Biochemist: The target is a DUF934 domain-containing protein from Paracoccaceae, with this sequence: MSLLFDRDGELANPWNRIEGDAPLPDGAVIVDLERLGSVDHAPLGVHIPNNTDPALLVGDFGRIALISVGFPGFSDGRGFSIGRQLRALGFAGRLRASGPVIVDQFAYLLECGFDEVEIPDAVAERQPLELWRAALARAEHAYQRGRQGARSSILDARRARNA

The starting minibinder is: SELQTIQVIASAIENAETDEDILFHLEILIRLALDSGNYEKFRPAYRKAMELAVSRSKDPDDRELARKAMEEALERLRAR

Here is the predicted structure of the unmutated complex.
Amino acid sequence: MSLLFDRDGELANPWNRIEGDAPLPDGAVIVDLERLGSVDHAPLGVHIPNNTDPALLVGDFGRIALISVGFPGFSDGRGFSIGRQLRALGFAGRLRASGPVIVDQFAYLLECGFDEVEIPDAVAERQPLELWRAALARAEHAYQRGRQGARSSILDARRARNA
Amino acid sequence: SELQTIQVIASAIENAETDEDILFHLEILIRLALDSGNYEKFRPAYRKAMELAVSRSKDPDDRELARKAMEEALERLRAR
């Protein structure tokens, strides 16, 4: 079991994670990356480990409604970079971070292009729902300030140089 | 923890494919450092991650932007 959050709070999770070659039920499913090429299903999601080359998915972006990126541990940041790469390659669907993340990193996830975070029950139990709500409120405030305010000074300088 | 957040940003910098993404993650790191009440406790980790962003930047002009941003951040942190 897991909890699902977006910038607005806790969500119901309509997506069924189907591992291996188990039969696909009706409705929204998330399949393994290895199975993506052999399924004809909608709505379709795919789960990718954080060592996946995102370019491999480009040809399937049109039929994937959701990409779930694995976060296998609290100190592993590869998923943050993969999220940015997926958006840069043109993925416009829902982007989920799935795994143990620290609640204070939610603003960073949003800035990388993620829409939602899925947290295992064991992790969620150690960070009560009230802390998640408070962190989401702080993350939304910081996220909106960054997006509505000036762009970052480093990237602004880079863009001005290249203009 | 703060150390874990520094480590994930460094991991993102290591995995970034473009200088634009490296500079993006560096900006996040600098913002975290400037907002931190415990910067001195984690200073070696912050410094190492910022230096990683500089060394991983491929374009000499992007590397100079990263270096300048790092030096400006470190000066501001020292002045506190």

How does it sit?

Structural biologist: Its first helix runs along target residues Ser75 to Gln85, also reaching Gln105 and Tyr108. Its second lies against target Arg84, Tyr108, Glu111 and Ile154, and its fourth meets target Arg158 and Arg161. All structures and binding outcomes here are computed rather than measured.

Biochemist: Binder Glu27 rests against target Ser152 and Ile154. Rate Glu27 to Gln: helps, hurts, or neutral?

Structural biologist: Neutral, by prediction, so the start remains the incumbent, our best design so far. The amide hydrogen-bonds to target backbone at Arg151, Ile154 and Leu155, without evident benefit.

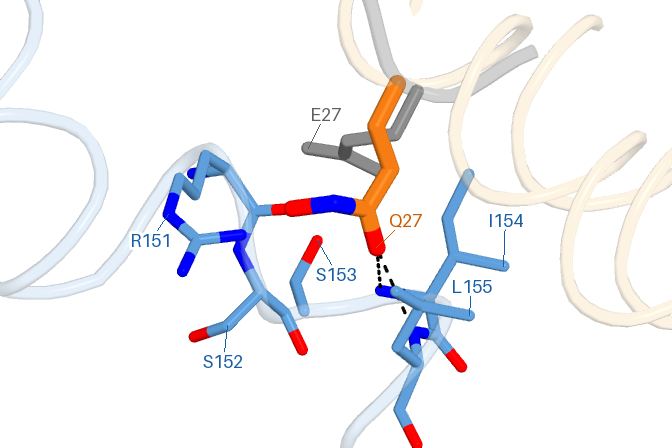
Glu27 to Gln near target Arg151 to Leu155, with the old side chain gray, the new one orange and target residues blue. Here and below, any dashes link polar atoms that lie close in one sampled model; the text counts only contacts that most of the models share.

Biochemist: Binder Ala79, in helix four, has no lasting target contact. What happens with Ala79 to Ser?

Structural biologist: Predicted binding stays put. Serine also stays clear of the target, and we keep alanine.

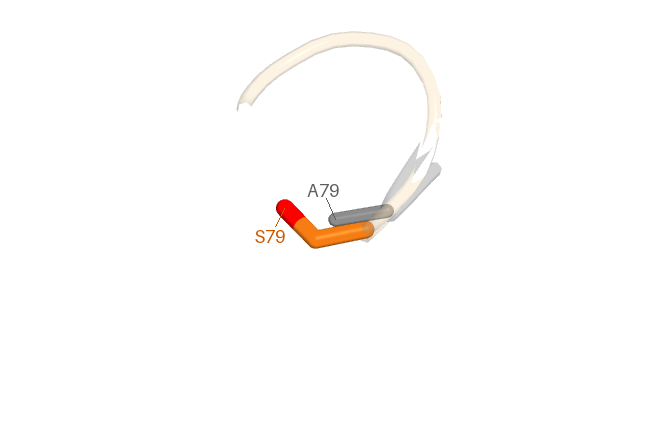
Ala79 to Ser, with no target residue near enough to draw.

Biochemist: Binder loop residue Glu17 touches target Gln85. Is weaker binding predicted for Glu17 to Lys?

Structural biologist: No, better binding is predicted, making this the incumbent. Lysine touches the same residue, so contacts don't explain the gain. A positive charge may suit nearby target Asp53.

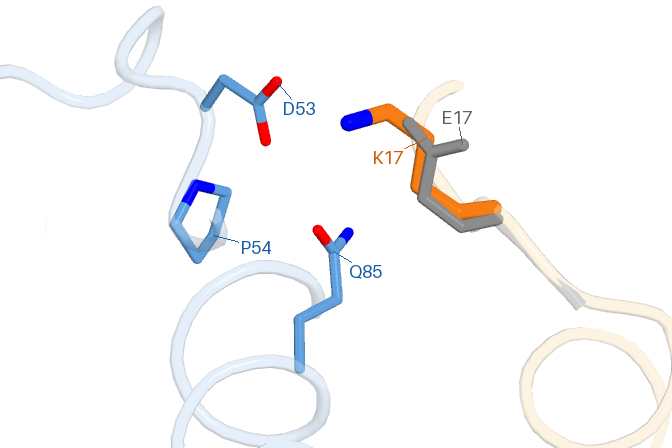
Glu17 to Lys beside target Asp53, Pro54 and Gln85.

Biochemist: Binder Val8 lies on target Ser75, Gly77 and Phe80, Leu23 on target Ile154 and Arg158, and Ala69 on that same isoleucine. Rate Val8 to Ile, Leu23 to Phe and Ala69 to Met together.

Structural biologist: They hurt predicted binding. Ile8 additionally reaches target Phe74, Gln105 and Tyr108, and Phe23 and Met69 reach target Leu155. But binder Phe24, His25 and Leu26 lose packing, suggesting that the combined bulk displaces helix two.

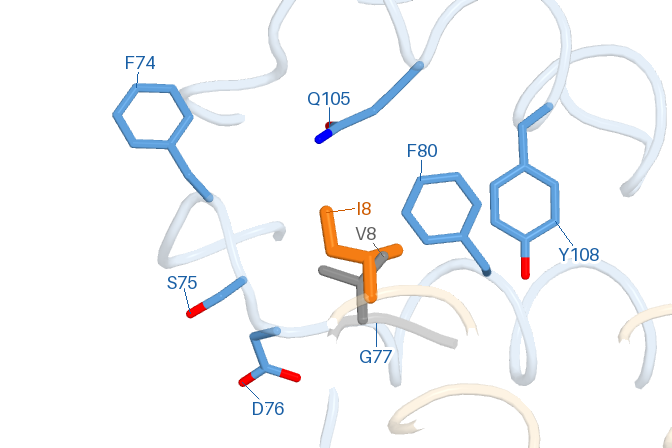
Val8 to Ile among target Phe74, Ser75, Phe80, Gln105 and Tyr108.

Biochemist: Now Asn15 to Tyr, His25 to Met and Glu27 to Tyr. Asn15 touches target Arg78 and Ser81, His25 meets target Phe80 and hydrogen-bonds to Tyr108, and Glu27 sits as before. What happens?

Structural biologist: Predicted binding decreases. Tyr27 keeps the old neighbors, but Tyr15 loses target Ser81 and Met25 loses target Tyr108. That missing hydrogen bond may matter, though no mutation is isolated.

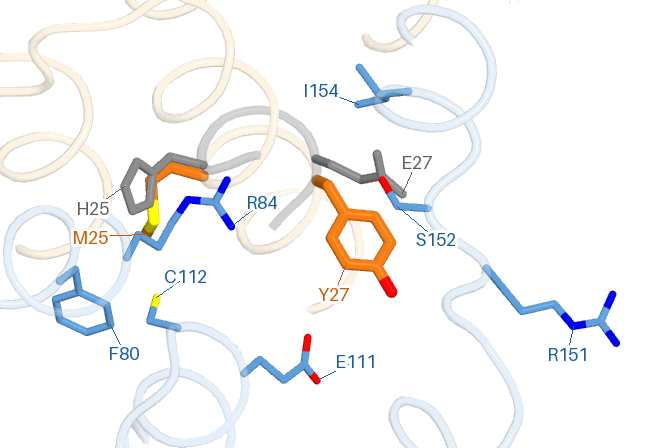
Glu27 to Tyr and His25 to Met near target Phe80, Arg84, Ser152 and Ile154.

Biochemist: Binder Phe24, in helix two, nestles among target Arg84, Glu111, Cys112 and Leu155. Is the Phe24 to Leu design expected to bind less well?

Structural biologist: Yes, weaker binding is predicted. Leucine no longer reaches target Glu111 or Cys112, so it probably underfills the pocket.

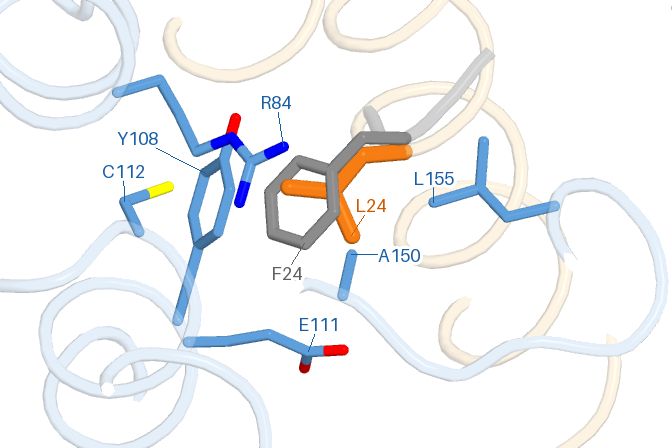
Phe24 to Leu among target Arg84, Glu111, Cys112 and Leu155.

Biochemist: Rate Ala16 to Asn, Lys17 to Arg and Glu20 to His. Ala16 grazes target Ser81 and Gln85, Lys17 rests on that glutamine, and Glu20 brushes target Arg84, Leu155 and Arg158.

Structural biologist: They hurt badly in the prediction. Asn16 hydrogen-bonds to target Ser81 and His20 meets target Leu155, while Arg17 only skims target Asp53 and Gln85. Removing an acid near target arginines might contribute, but the contacts hardly explain such a drop.

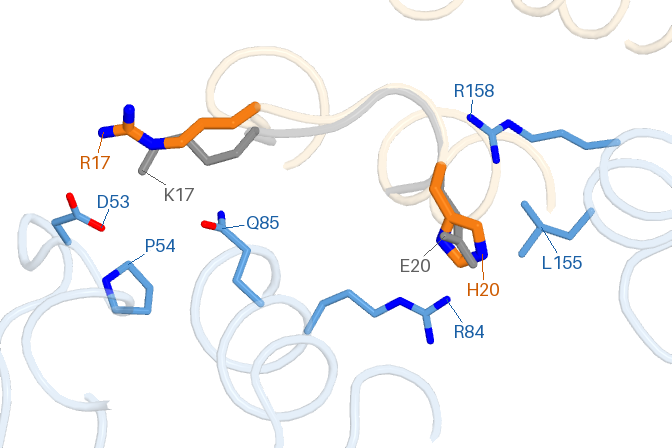
Lys17 to Arg and Glu20 to His near target Asp53, Arg84, Gln85 and Leu155.

Biochemist: Binder Ile28 leans on target Tyr108. What does Ile28 to Arg do?

Structural biologist: Modelled binding stays put, so isoleucine remains. Arginine keeps that contact and adds a salt bridge to target Glu111, perhaps offset by the cost of shedding water.

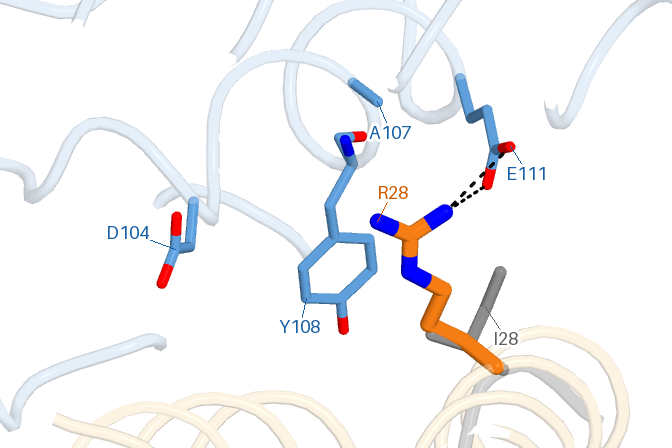
Ile28 to Arg beside target Tyr108 and Glu111.

Biochemist: Binder Gln7 grazes target Ser75, while Ala16 and Phe24 sit as before. Would Gln7 to Ser, Ala16 to Pro and Phe24 to Leu be expected to weaken binding?

Structural biologist: Yes, much weaker binding is predicted. Ser7 and Pro16 have no stable target contacts, Leu24 again falls short, and helix one loses target Gly77. The drop exceeds that of leucine alone, so the other mutations probably contribute.

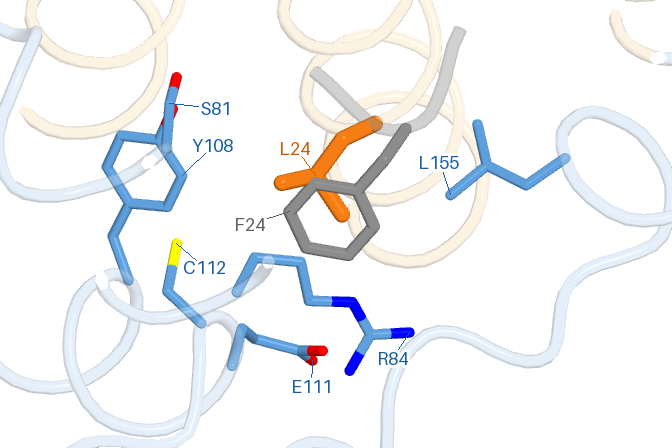
Phe24 to Leu near target Ser81, Arg84, Tyr108 and Leu155.

Biochemist: Rate Asp21 to Thr, Phe24 to Tyr and Glu27 to Gln. Asp21 forms a salt bridge with target Arg84, Phe24 occupies its pocket, and Glu27 touches target Ser152 and Ile154.

Structural biologist: They hurt predicted binding severely, and the binder cannot be placed reliably. Gln27 was neutral alone, so suspicion falls on the removed acid or the added hydroxyl.

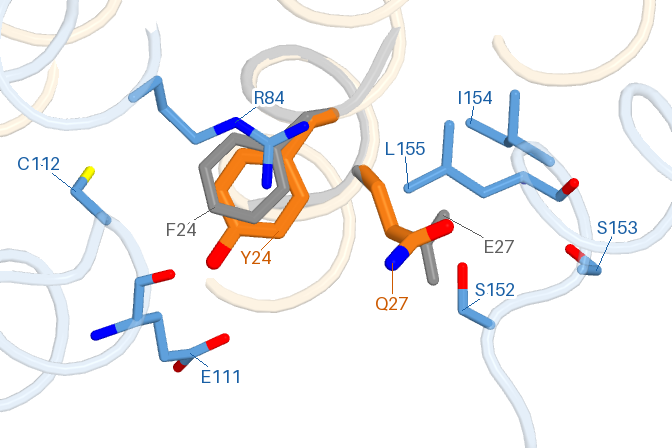
Phe24 to Tyr and Glu27 to Gln, overlaid on the earlier pose, near target Arg84, Cys112 and Ile154.

Biochemist: Binder Ser11 hydrogen-bonds to target Gly77's backbone, Glu27 touches target Ser152 and Ile154, and Ile28 meets target Tyr108. What happens with Ser11 to Asp, Glu27 to Gln and Ile28 to Val?

Structural biologist: Predicted binding increases, and all three join Lys17 in the incumbent. Asp11 keeps the hydrogen bond despite the like charge of target Asp76. Gln27 hydrogen-bonds to target Ser152 and Leu155's backbone, and Val28 retains the tyrosine contact. No single mutation can take the credit.

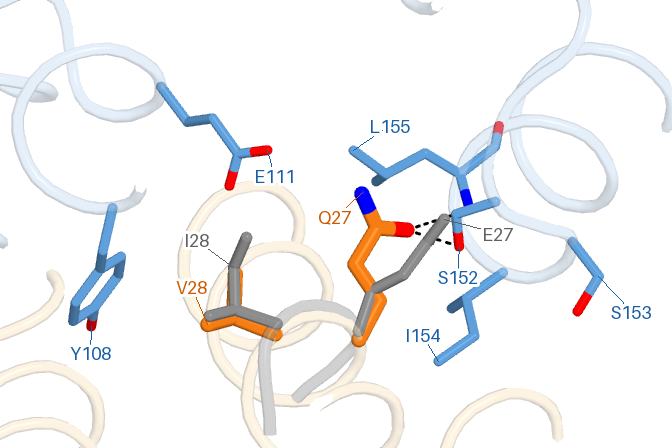
Glu27 to Gln and Ile28 to Val near target Tyr108 and Ser152 to Leu155.

Biochemist: Binder Gln4 touches target Ile102, Phe24 sits in its pocket, and Leu26 touches target Ile154. Is a design with Gln4 to Asp, Phe24 to Tyr and Leu26 to Ile expected to bind less well?

Structural biologist: Yes, far weaker binding is predicted, with no trustworthy arrangement to inspect. Tyr24 is again involved, but again accompanied.

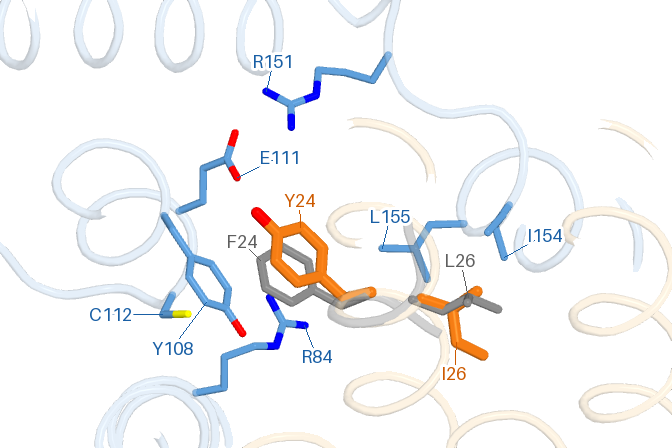
Phe24 to Tyr and Leu26 to Ile, overlaid on the earlier pose, near target Arg84, Cys112 and Ile154.

Biochemist: Then rate Phe24 to Tyr alone, where the ring meets target Arg84, Glu111, Cys112 and Leu155.

Structural biologist: It hurts predicted binding greatly, again leaving the placement uncertain. The pocket probably cannot accommodate the hydroxyl, which could account for both earlier Tyr24 results.

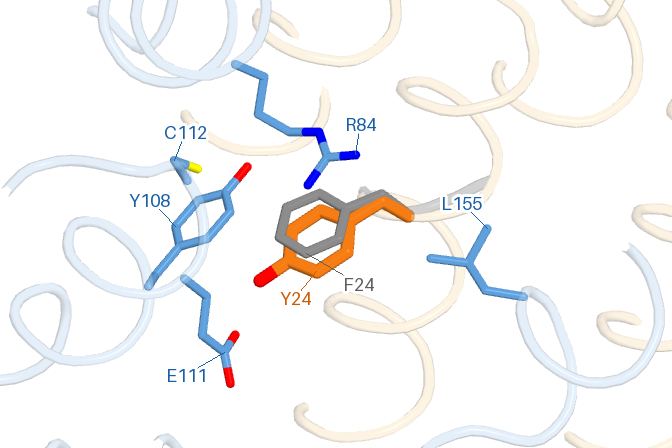
Phe24 to Tyr, overlaid on the earlier pose, among target Arg84, Glu111, Cys112 and Leu155.

Biochemist: Binder Gln4, early in helix one, touches target Ile102. What happens with Gln4 to Leu?

Structural biologist: Predicted binding increases, and Leu4 enters the incumbent. It settles against target Phe74 and Ser75 instead, plausibly because a nonpolar side chain suits that aromatic ring.

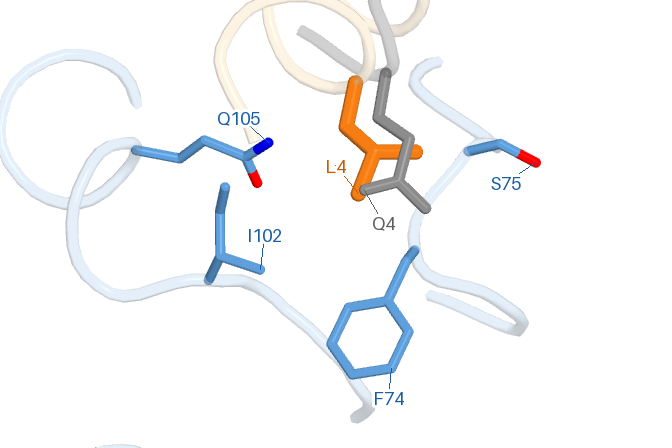
Gln4 to Leu near target Phe74, Ser75, Ile102 and Gln105.

Biochemist: Would Phe24 to Asp, replacing the ring in the target's Cys112 and Leu155 pocket, be expected to weaken binding?

Structural biologist: Yes, far weaker binding is predicted, and no dependable complex emerges. Aspartate probably leaves a cavity while putting negative charge near target Glu111.

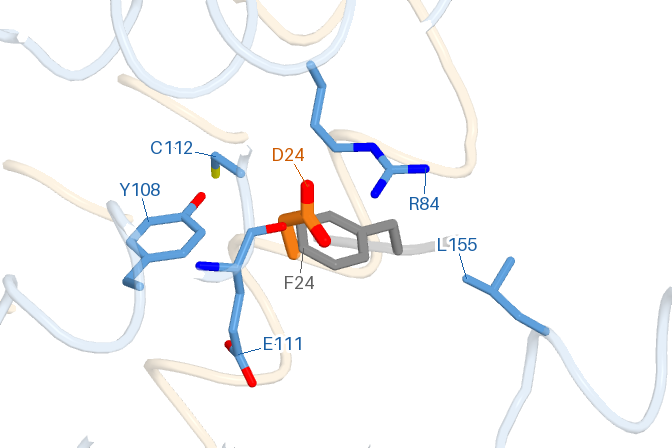
Phe24 to Asp, overlaid on the earlier pose, among target Arg84, Glu111, Cys112 and Leu155.

Biochemist: Rate His25 to Asn, Val28 to Met and Leu65 to Trp. His25 and Val28 lie on target Tyr108, the histidine also hydrogen-bonding, and Leu65 lies on target Arg158.

Structural biologist: They hurt predicted binding considerably. Asn25 keeps the hydrogen bond but not the packing, Met28 extends to target Glu111, and Trp65 shifts to target Ala157. Binder Asp11 also loses target Gly77, suggesting that the fit is disturbed more widely.

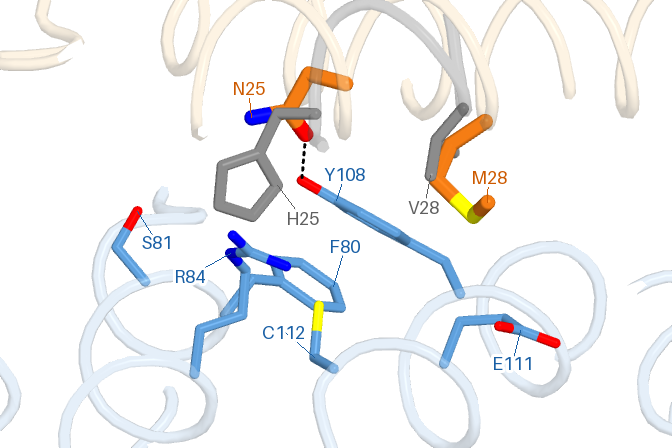
His25 to Asn and Val28 to Met near target Phe80, Tyr108 and Glu111.

Biochemist: Binder Leu4 touches target Phe74 and Ser75, Asn15 meets target Arg78, Ser81 and Gln85, and Phe24 holds its pocket. What happens with Leu4 to Ser, Asn15 to Gln and Phe24 to Asp?

Structural biologist: Predicted binding decreases sharply, with no credible placement. Asp24 did that alone, so we learn little about its companions.

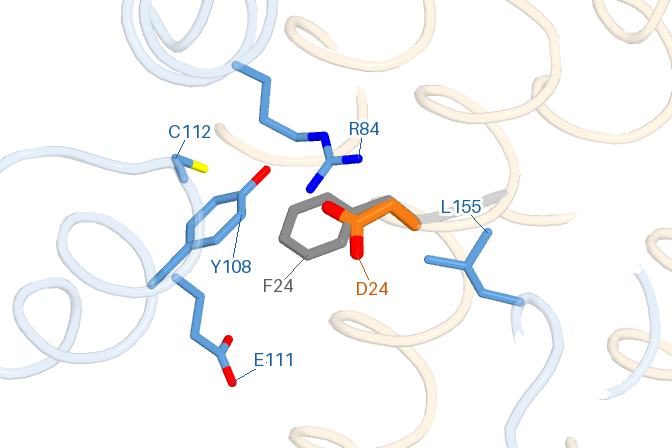
Phe24 to Asp, overlaid on the earlier pose, near target Arg84, Tyr108, Glu111 and Cys112.

Biochemist: Which design comes out best?

Structural biologist: The one carrying Leu4, Asp11, Lys17, Gln27 and Val28. It has a confidently modelled interface and far better predicted binding than the start: SELLTIQVIADAIENAKTDEDILFHLQVLIRLALDSGNYEKFRPAYRKAMELAVSRSKDPDDRELARKAMEEALERLRAR

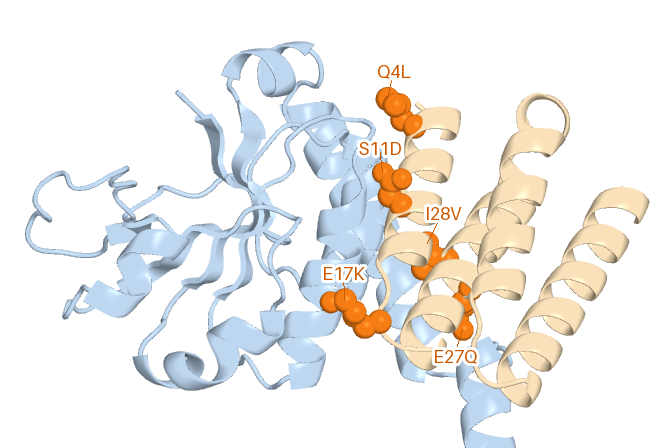
The final complex, with the target pale blue, the binder pale orange and the mutated side chains as orange spheres.

Biochemist: So what does this target want?

Structural biologist: The predictions favor phenylalanine at binder position 24, among target Arg84, Glu111, Cys112 and Leu155, and disfavor leucine, tyrosine and aspartate there. They favor nonpolar Leu4 against target Phe74, and Lys17 over glutamate beside target Gln85. Asp11, Gln27 and Val28 are supported only as a group.

The best model also retains binder His25 on target Tyr108, Asp21 against target Arg84, Arg31 against target Glu111, and Asp62 against target Arg158 and Arg161, though none was tested alone. The predictions argue against enlarging positions 8, 23 and 69 together, and against assuming that an extra hydrogen bond or salt bridge improves predicted binding.